Side-chain substitutions in a minibinder against an SH3b domain-containing protein

The target was an SH3b domain-containing protein from an unclassified member of the Rickettsiales, and the sequence used may represent just one domain of it.

Target sequence: MKYFIFFLLVNSIPIGTLGIEKNIFLSTKYNEVNLRNGPGTNHIINLKFLKKGIPLKVIDKYESWYRIIDYSGEKGWISKNQLSKNRYGIVKKSQVEVKIFPNQNSKIKAILYKNIVFRILKCKLRWCKINVEGNNAWIKKDNFWGVQKEELF

Starting minibinder, 93 residues: MTADEVFAELEELAAANPGASADRDGNSYFISVTIEDESDLELVAEAEELVGRLVEALRRDKRERGETDPVRVQFPVFDENERVVGEIERVIR

A model of the two together, with the target as the first chain:
């Protein structure tokens, strides 16, 4: 009975869905977060993130350390306690428009420039609602980094 | 039902359906549905009924409060290519 329950749990998790956790986004929790070349405080700091809310994609885990990749392709290890589950996006292009409503014909609320970060509040099929400097707006998913194309929340 | 209560139902409908959106900015209300298959036509009908109730509730609230600022309600329906295939728009004065 105990082994049968364990076997059913293993069989109910298809190999293809194991990637759910390896493609999750986290963010920097503080305005200074160390990126190291290995999982531990004895590893060299290669660079520091100097802003809270930088979105980071998890690509590996070892104990209390996550290996991440950022929007520029930088890889390294960050301690779990320096990361947040709060969802953020970052502008990758030189500039992008954000709209009052999730409609291509909607009025432009603001223009965001490269490297601006913003909090993601919810995501629909093609648009996400965001907060940037206390203002709500809508941005197309194709116009920022920090969300999977098919993510809904 | 109050306008706030009707709009909360639209927000719940949107939360349950990824192809639907409901949002407000000041005196402007936005509701949308994207049709990807025939089952989305029932969602359009449900959203349209709630939009009608929202307009009536807003009109009543405006009369009772003597509010002079116009209130706008938009309800576009999109196809899977983001083209508008239907729309309701009301300005309540």
């Amino acid at each position: 009975m105990k082994y049968f329950i364990f076997f059913l749990l293993v069989n109910s998790i298809p190999i293809g869905t194991l990637g759910i956790e390896k493609n999750i986004f986290l963010s920097t929790k503080y305005n200074e977060v160390n990126l190291r070349n290995g999982p531990g405080t004895n590893h060299i700091i290669n660079l520091k993130f100097l802003k809270k809310g930088i979105p980071l994609k998890v690509i590996d885990k070892y104990e209390s350390w996550y290996r991440i990749i950022d929007y520029s392709g930088e890889k390294g290890w960050i301690s779990k306690n320096q990361l947040s589950k709060n969802r953020y996006g970052i502008v990758k292009k030189s500039q992008v428009e954000v709209k009052i409503f999730p409609n291509q014909n909607s009025k432009i609320k603001a223009i965001l420039y490269k490297n601006i970060v913003f909090r993601i509040l919810k995501c629909k099929l093609r648009w996400c609602k965001i907060n940037v400097e206390g203002n709500n707006a809508w941005i197309k998913k194709d116009n920022f980094w920090g969300v999977q194309k098919e993510e809904l929340f | 039902m109050t306008a706030d209560e009707v709009f909360a139902e639209l927000e719940e409908l949107a939360a349950a359906n990824p192809g639907a959106s409901a949002d407000r900015d000041g005196n402007s209300y936005f509701i949308s549905v994207t049709i990807e298959d025939e089952s989305d036509l029932e969602l359009v009908a449900e959203a349209e009924e709630l939009v009608g109730r929202l307009v009536e509730a807003l009109r009543r609230d405006k009369r009772e409060r003597g509010e002079t600022d116009p209130v706008r309600v938009q309800f576009p329906v999109f196809d899977e290519n983001e083209r508008v295939v239907g729309e309701i728009e009301r300005v309540i004065r």

The site on the target was built around two loops, one running from Ile100 to Gln104 and the other from Lys124 to Arg126. Nearby strands contributed Trp127, Trp138 and several lysines, so the surface mixed hydrophobic patches with positive charge. All structures and outcomes here came from computational prediction, not measurement, and real binding may differ.

Every substitution was made in the binder, and each variant was compared with the parent sequence, meaning the best design up to that point.

The first variant carried Asp25Gln, in the binder's first strand, where the aspartate lay against target Ile100 and Phe101. What Asp25Gln did, basically, was reduce predicted binding. The variant could not be placed reliably on the target, so there were no new contacts to read. The position may have needed a short side chain, a negative charge, or both. The substitution was dropped.

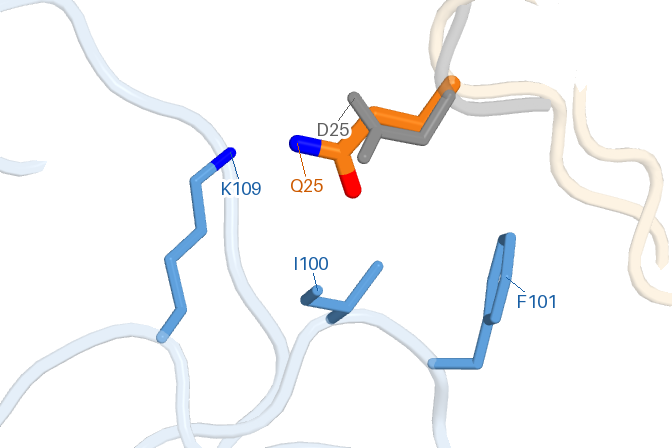
Asp25Gln laid onto the parent's pose, with the old side chain in gray, the new one in orange, and target Ile100, Phe101 and Lys109 in blue. In every panel, a dashed line is a polar contact in that particular model; the discussion ignores those that don't recur across predictions.

Glu82Asp shortened a binder loop residue that rested on target Arg126 and formed a salt bridge with target Lys140. The prediction was that, if this substitution were made, binding would probably be about the same. The aspartate still met Arg126 but lost the salt bridge, which suggested that this ion pair was dispensable, at least while the residue stayed acidic. The parent sequence kept its glutamate.

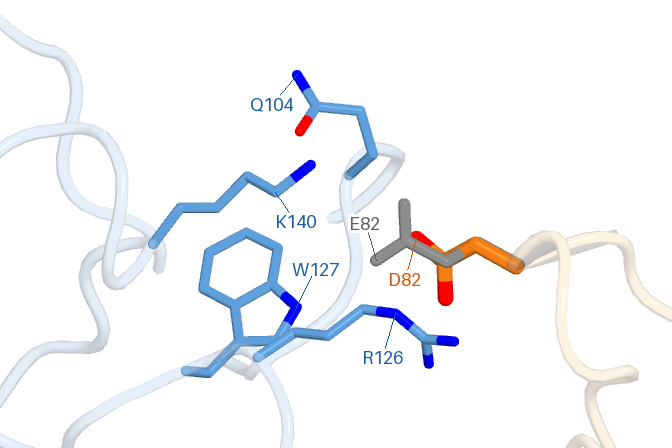
Glu82Asp with target Gln104, Arg126, Trp127 and Lys140.

Asp23Asn+Phe30Met altered the binder's first and second strands. Asp23 had packed against target Phe101 and Trp138, with a hydrogen bond to that tryptophan and a salt bridge to target Lys129, while Phe30 had covered target Phe101, Pro102 and Asn103. Incorporating the pair was expected to reduce affinity sharply, and it was discarded. No dependable bound arrangement emerged. Asparagine lacks the charge for a salt bridge and methionine lacks a flat ring for packing, so either loss, or both, could have been responsible.

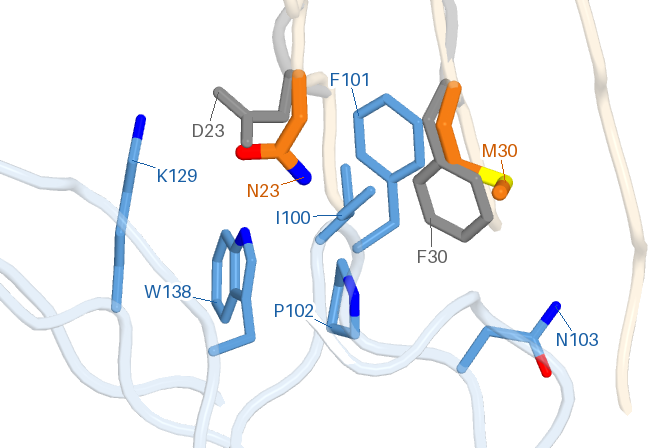
Asp23Asn+Phe30Met laid onto the parent's pose, with target Phe101, Pro102, Asn103, Lys129 and Trp138.

Asn17Ile+Asp25Val replaced a binder loop asparagine that grazed target Lys124, along with the aspartate beside target Ile100 and Phe101. What these substitutions did was greatly weaken modelled binding, and neither was kept. The binder's placement was again uncertain. Hydrophobic neighbours apparently did not guarantee that valine would suit position 25, although the isoleucine may have shared the blame.

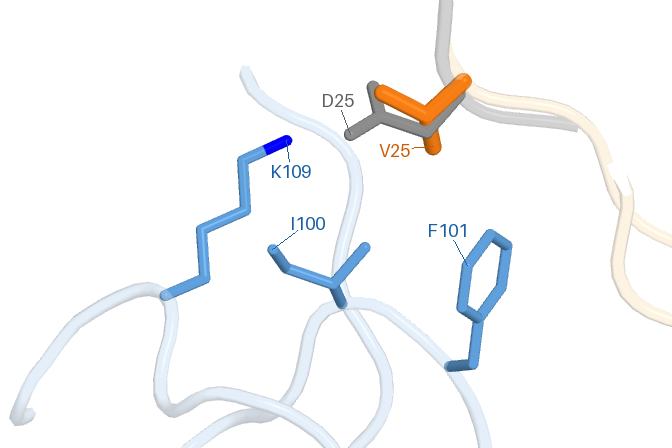
Asp25Val laid onto the parent's pose, near target Ile100, Phe101 and Lys109.

Ser21Val changed a residue in the binder's first strand that only brushed target Pro102 and Lys124. If it were made, the prediction indicated, binding would probably be much improved. The valine packed against target Pro102 and Trp138, and elsewhere binder Glu82 gained a hydrogen bond to target Trp127. Valine is hydrophobic and its branched side chain favors strands, so it plausibly filled a nonpolar gap between the two rings while steadying the binder's backbone. This variant became the parent sequence.

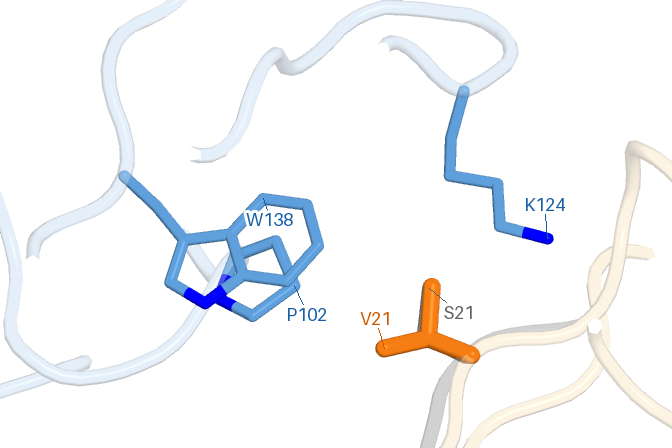
Ser21Val with target Pro102, Lys124 and Trp138.

Gly19Asn+Thr34Ile involved two binder residues near target Leu125: the loop glycine made marginal contact with it, and the threonine, in the second strand, packed against it. Incorporating both was predicted to leave affinity essentially unaltered. Each new residue met Leu125 much as the old one had. Binder Asn17 gained a backbone hydrogen bond to target Lys124, while binder Glu82 lost its bond to target Trp127, so small changes may have cancelled. The pair was not carried forward.

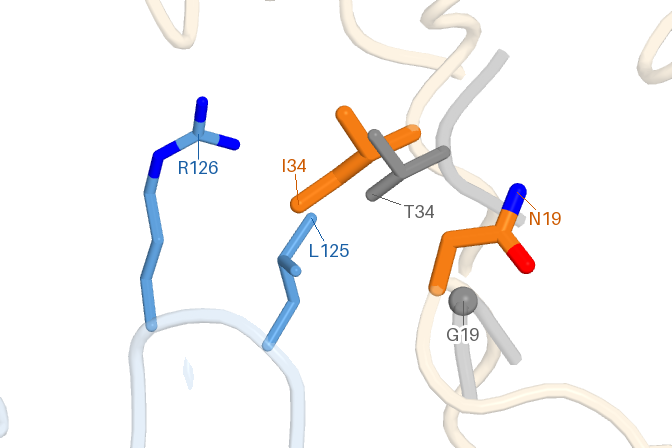
Gly19Asn+Thr34Ile with target Leu125 and Arg126.

Gly19Thr+Glu36Leu changed two binder loop residues, each of which scarcely reached target Leu125. What the pair did, in essence, was boost predicted binding. Both new side chains now packed against Leu125, and the threonine's methyl group and the leucine probably helped bury it. Neither substitution was tried alone, so the credit could not be divided. Both joined Ser21Val in the parent sequence.

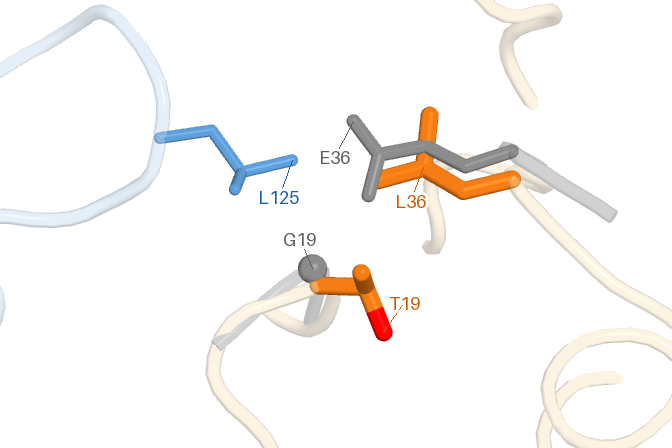
Gly19Thr+Glu36Leu with target Leu125.

Ala14Lys+Asp25Glu came next. Ala14, in the binder's first helix, made a backbone hydrogen bond to target Lys124, and binder Asp25 still lay on target Ile100 and Phe101. If both substitutions were made, binding was expected to be severely compromised. Lys14 kept the backbone bond but sat near the like charge of target Lys122, while Glu25 kept its packing and even added a salt bridge to target Lys109. Repulsion between the lysines was one likely cause. Extra length at position 25 was another, given the earlier result with glutamine. The parent sequence stayed as it was.

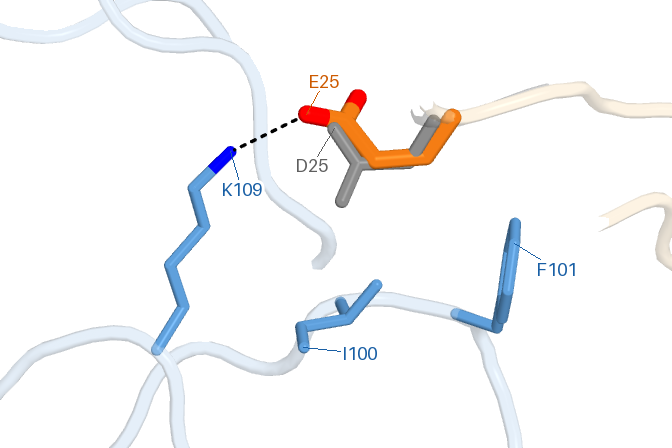
Asp25Glu with target Ile100, Phe101 and Lys109.

Ala20Glu+Gln74Tyr replaced an alanine in the binder's first strand, whose backbone bonded to target Lys124, and a third-strand glutamine that skimmed target Phe101. Incorporating them cut computed affinity steeply, and they were set aside. With no trustworthy model of the complex, contacts could not explain the loss. Glutamate might have disturbed the backbone bond, or the bulky tyrosine might have crowded Phe101.

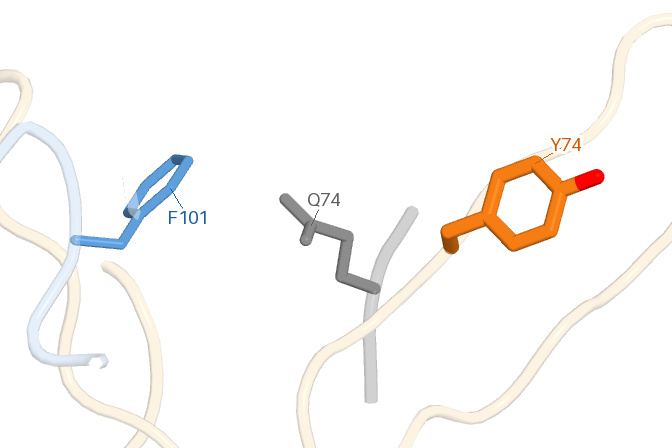
Gln74Tyr laid onto the parent's pose, beside target Phe101.

Glu9Arg reversed a charge in the binder's first helix, at a position with no lasting target contact. What it did, basically, was leave predicted binding as it was. The arginine did not engage the target either, which probably explained why added positive charge was tolerated here. It was not adopted.

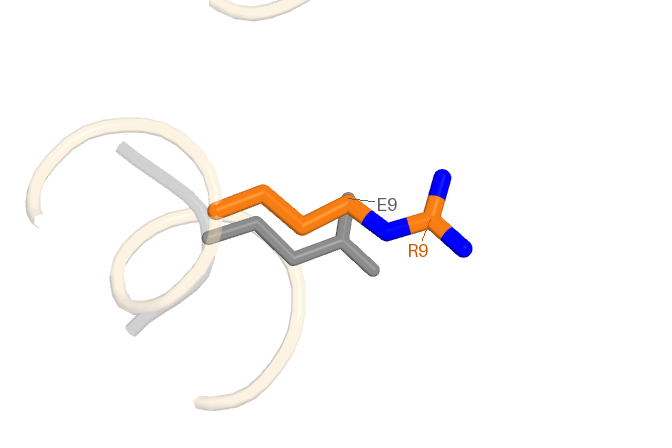
Glu9Arg, with no target residue close enough to be drawn.

Ser39Ala+Pro76Val combined a position in the binder's second helix, which had no regular partner on the target, with a third-strand proline that lightly touched target Asn103. If these were made, modelled binding would probably be little affected. Ala39 stayed out of the interface and Val76 touched Asn103 just as lightly, so there seemed to be little to gain or lose. Neither was retained.

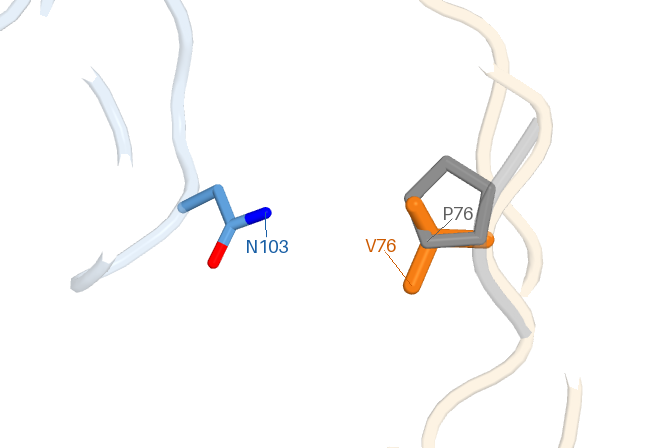
Pro76Val beside target Asn103.

Pro76Val was then made alone, again replacing the proline at the fringe of target Asn103. Incorporating it was not expected to alter affinity appreciably. The valine's contact remained marginal, and the result suggested that the previous pair had not concealed two opposing effects. The parent sequence kept its proline.

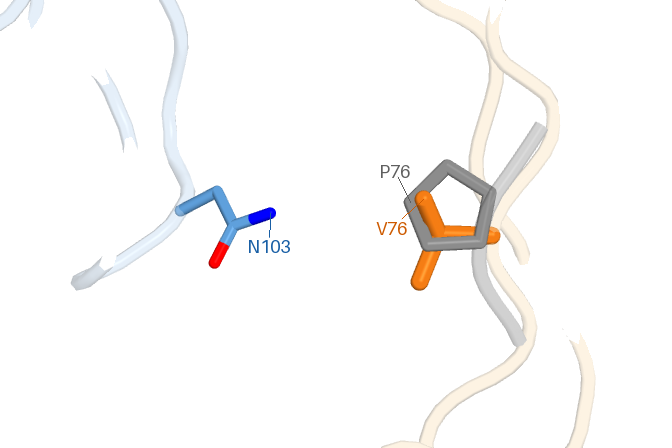
The single substitution Pro76Val with target Asn103.

Glu38Pro changed a residue in the binder's second helix that made no consistent contact with the target. What it did was leave computed binding about where it had been. The proline also stayed off the interface. Proline often disrupts helices, but it is usually tolerated near their start, which may have applied here. It was not carried forward.

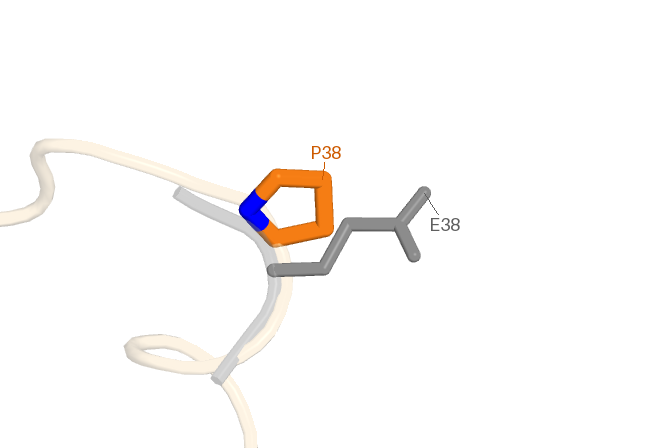
Glu38Pro, with no target residue near enough to show.

Thr34Arg+Phe78Thr replaced the binder's second-strand threonine, which lay against target Leu125, and its third-strand phenylalanine, which lay against target Asn103. If both were made, the prediction ran, binding would probably be badly compromised. Arg34 now packed against target Arg126, bringing like charges together, and Thr78 had no stable contact. Binder Leu36 also came away from Leu125, and binder Glu80 lost its backbone hydrogen bond to Arg126. Repulsion, the missing ring or both could have loosened this side of the interface, and the variant was rejected.

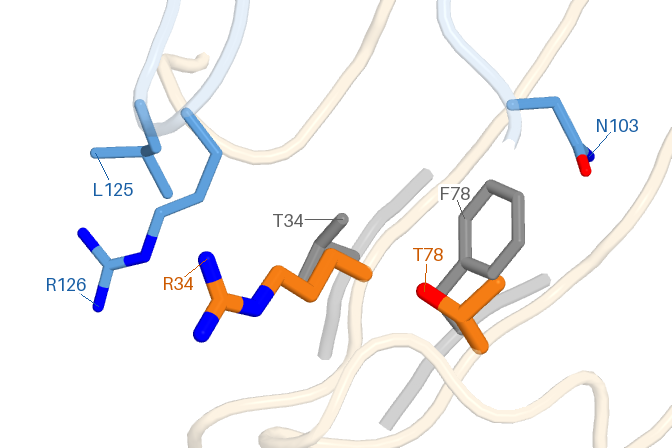
Thr34Arg+Phe78Thr with target Asn103, Leu125 and Arg126.

Glu82Lys reversed the charge of the binder loop glutamate, which in this parent sequence hydrogen-bonded to target Gln104, rested on target Arg126 and paired with target Lys140. Incorporating it was predicted to reduce affinity. The lysine still lay against Arg126, now as a like charge, but made neither polar interaction, and binder Phe78 lost its packing against target Asn103. Since aspartate had earlier given up the salt bridge at no evident cost, repulsion seemed a better explanation than the missing ion pair. The glutamate was retained.

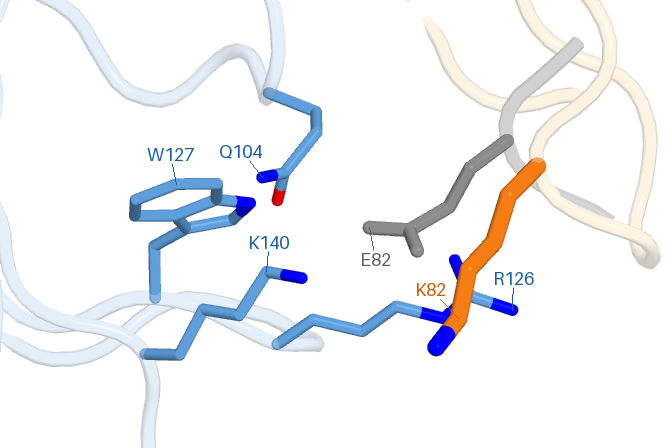
Glu82Lys with target Gln104, Arg126, Trp127 and Lys140.

Glu82Arg replaced the same glutamate, with its contacts to target Gln104, Arg126 and Lys140. What this substitution did was lower predicted binding. Of those partners the arginine kept only the similarly charged Arg126, and binder Glu80 lost its backbone bond to that residue. Together with the lysine variant, this suggested that positive charge was poorly tolerated at position 82. The substitution was dropped.

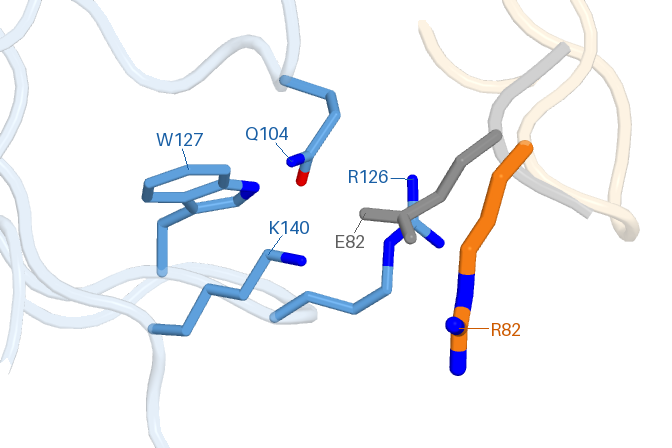
Glu82Arg with target Gln104, Arg126, Trp127 and Lys140.

The best design overall was Gly19Thr+Ser21Val+Glu36Leu. It was predicted to bind far better than the starting minibinder, and its interface was modelled with confidence.

Final sequence: MTADEVFAELEELAAANPTAVADRDGNSYFISVTILDESDLELVAEAEELVGRLVEALRRDKRERGETDPVRVQFPVFDENERVVGEIERVIR

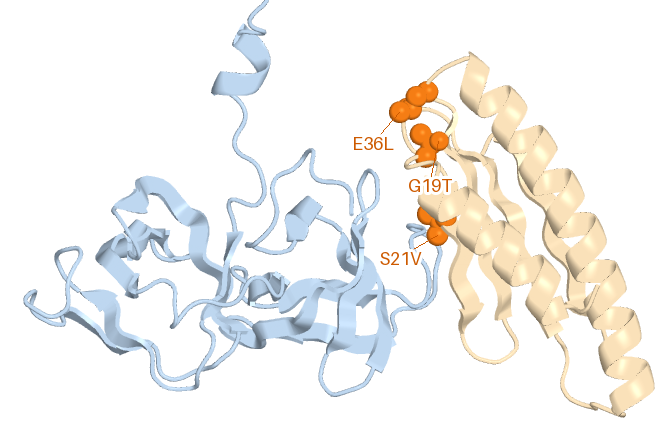
The whole final complex, with the target in pale blue, the binder in pale orange, and the side chains introduced by Gly19Thr+Ser21Val+Glu36Leu as orange spheres.

Taken together, the predictions favored adding compact nonpolar surface where the binder had only just reached a hydrophobic part of the target. The clearest case was valine at binder position 21, against target Pro102 and Trp138. Threonine at 19 and leucine at 36 helped as a pair around target Leu125.

They also favored preserving the binder residues around the target's Phe101 loop: aspartate at 23, paired with target Lys129 and Trp138, a short aspartate at 25, and aromatic rings at 30 and 78. Of these, only position 25 was changed alone, so the case for the others was less direct. Backbone hydrogen bonds from binder positions 14, 17 and 20 to target Lys124, and from 80 to target Arg126, also supported the interface, and either acidic residue served at binder position 82.

The main feature to avoid was positive charge beside the target's basic residues, seen directly at binder position 82 and suggested by paired substitutions at 14 and 34. A new salt bridge was no guarantee of better predicted binding, and the substitutions tried at peripheral binder positions 9, 38, 39 and 76 made little difference.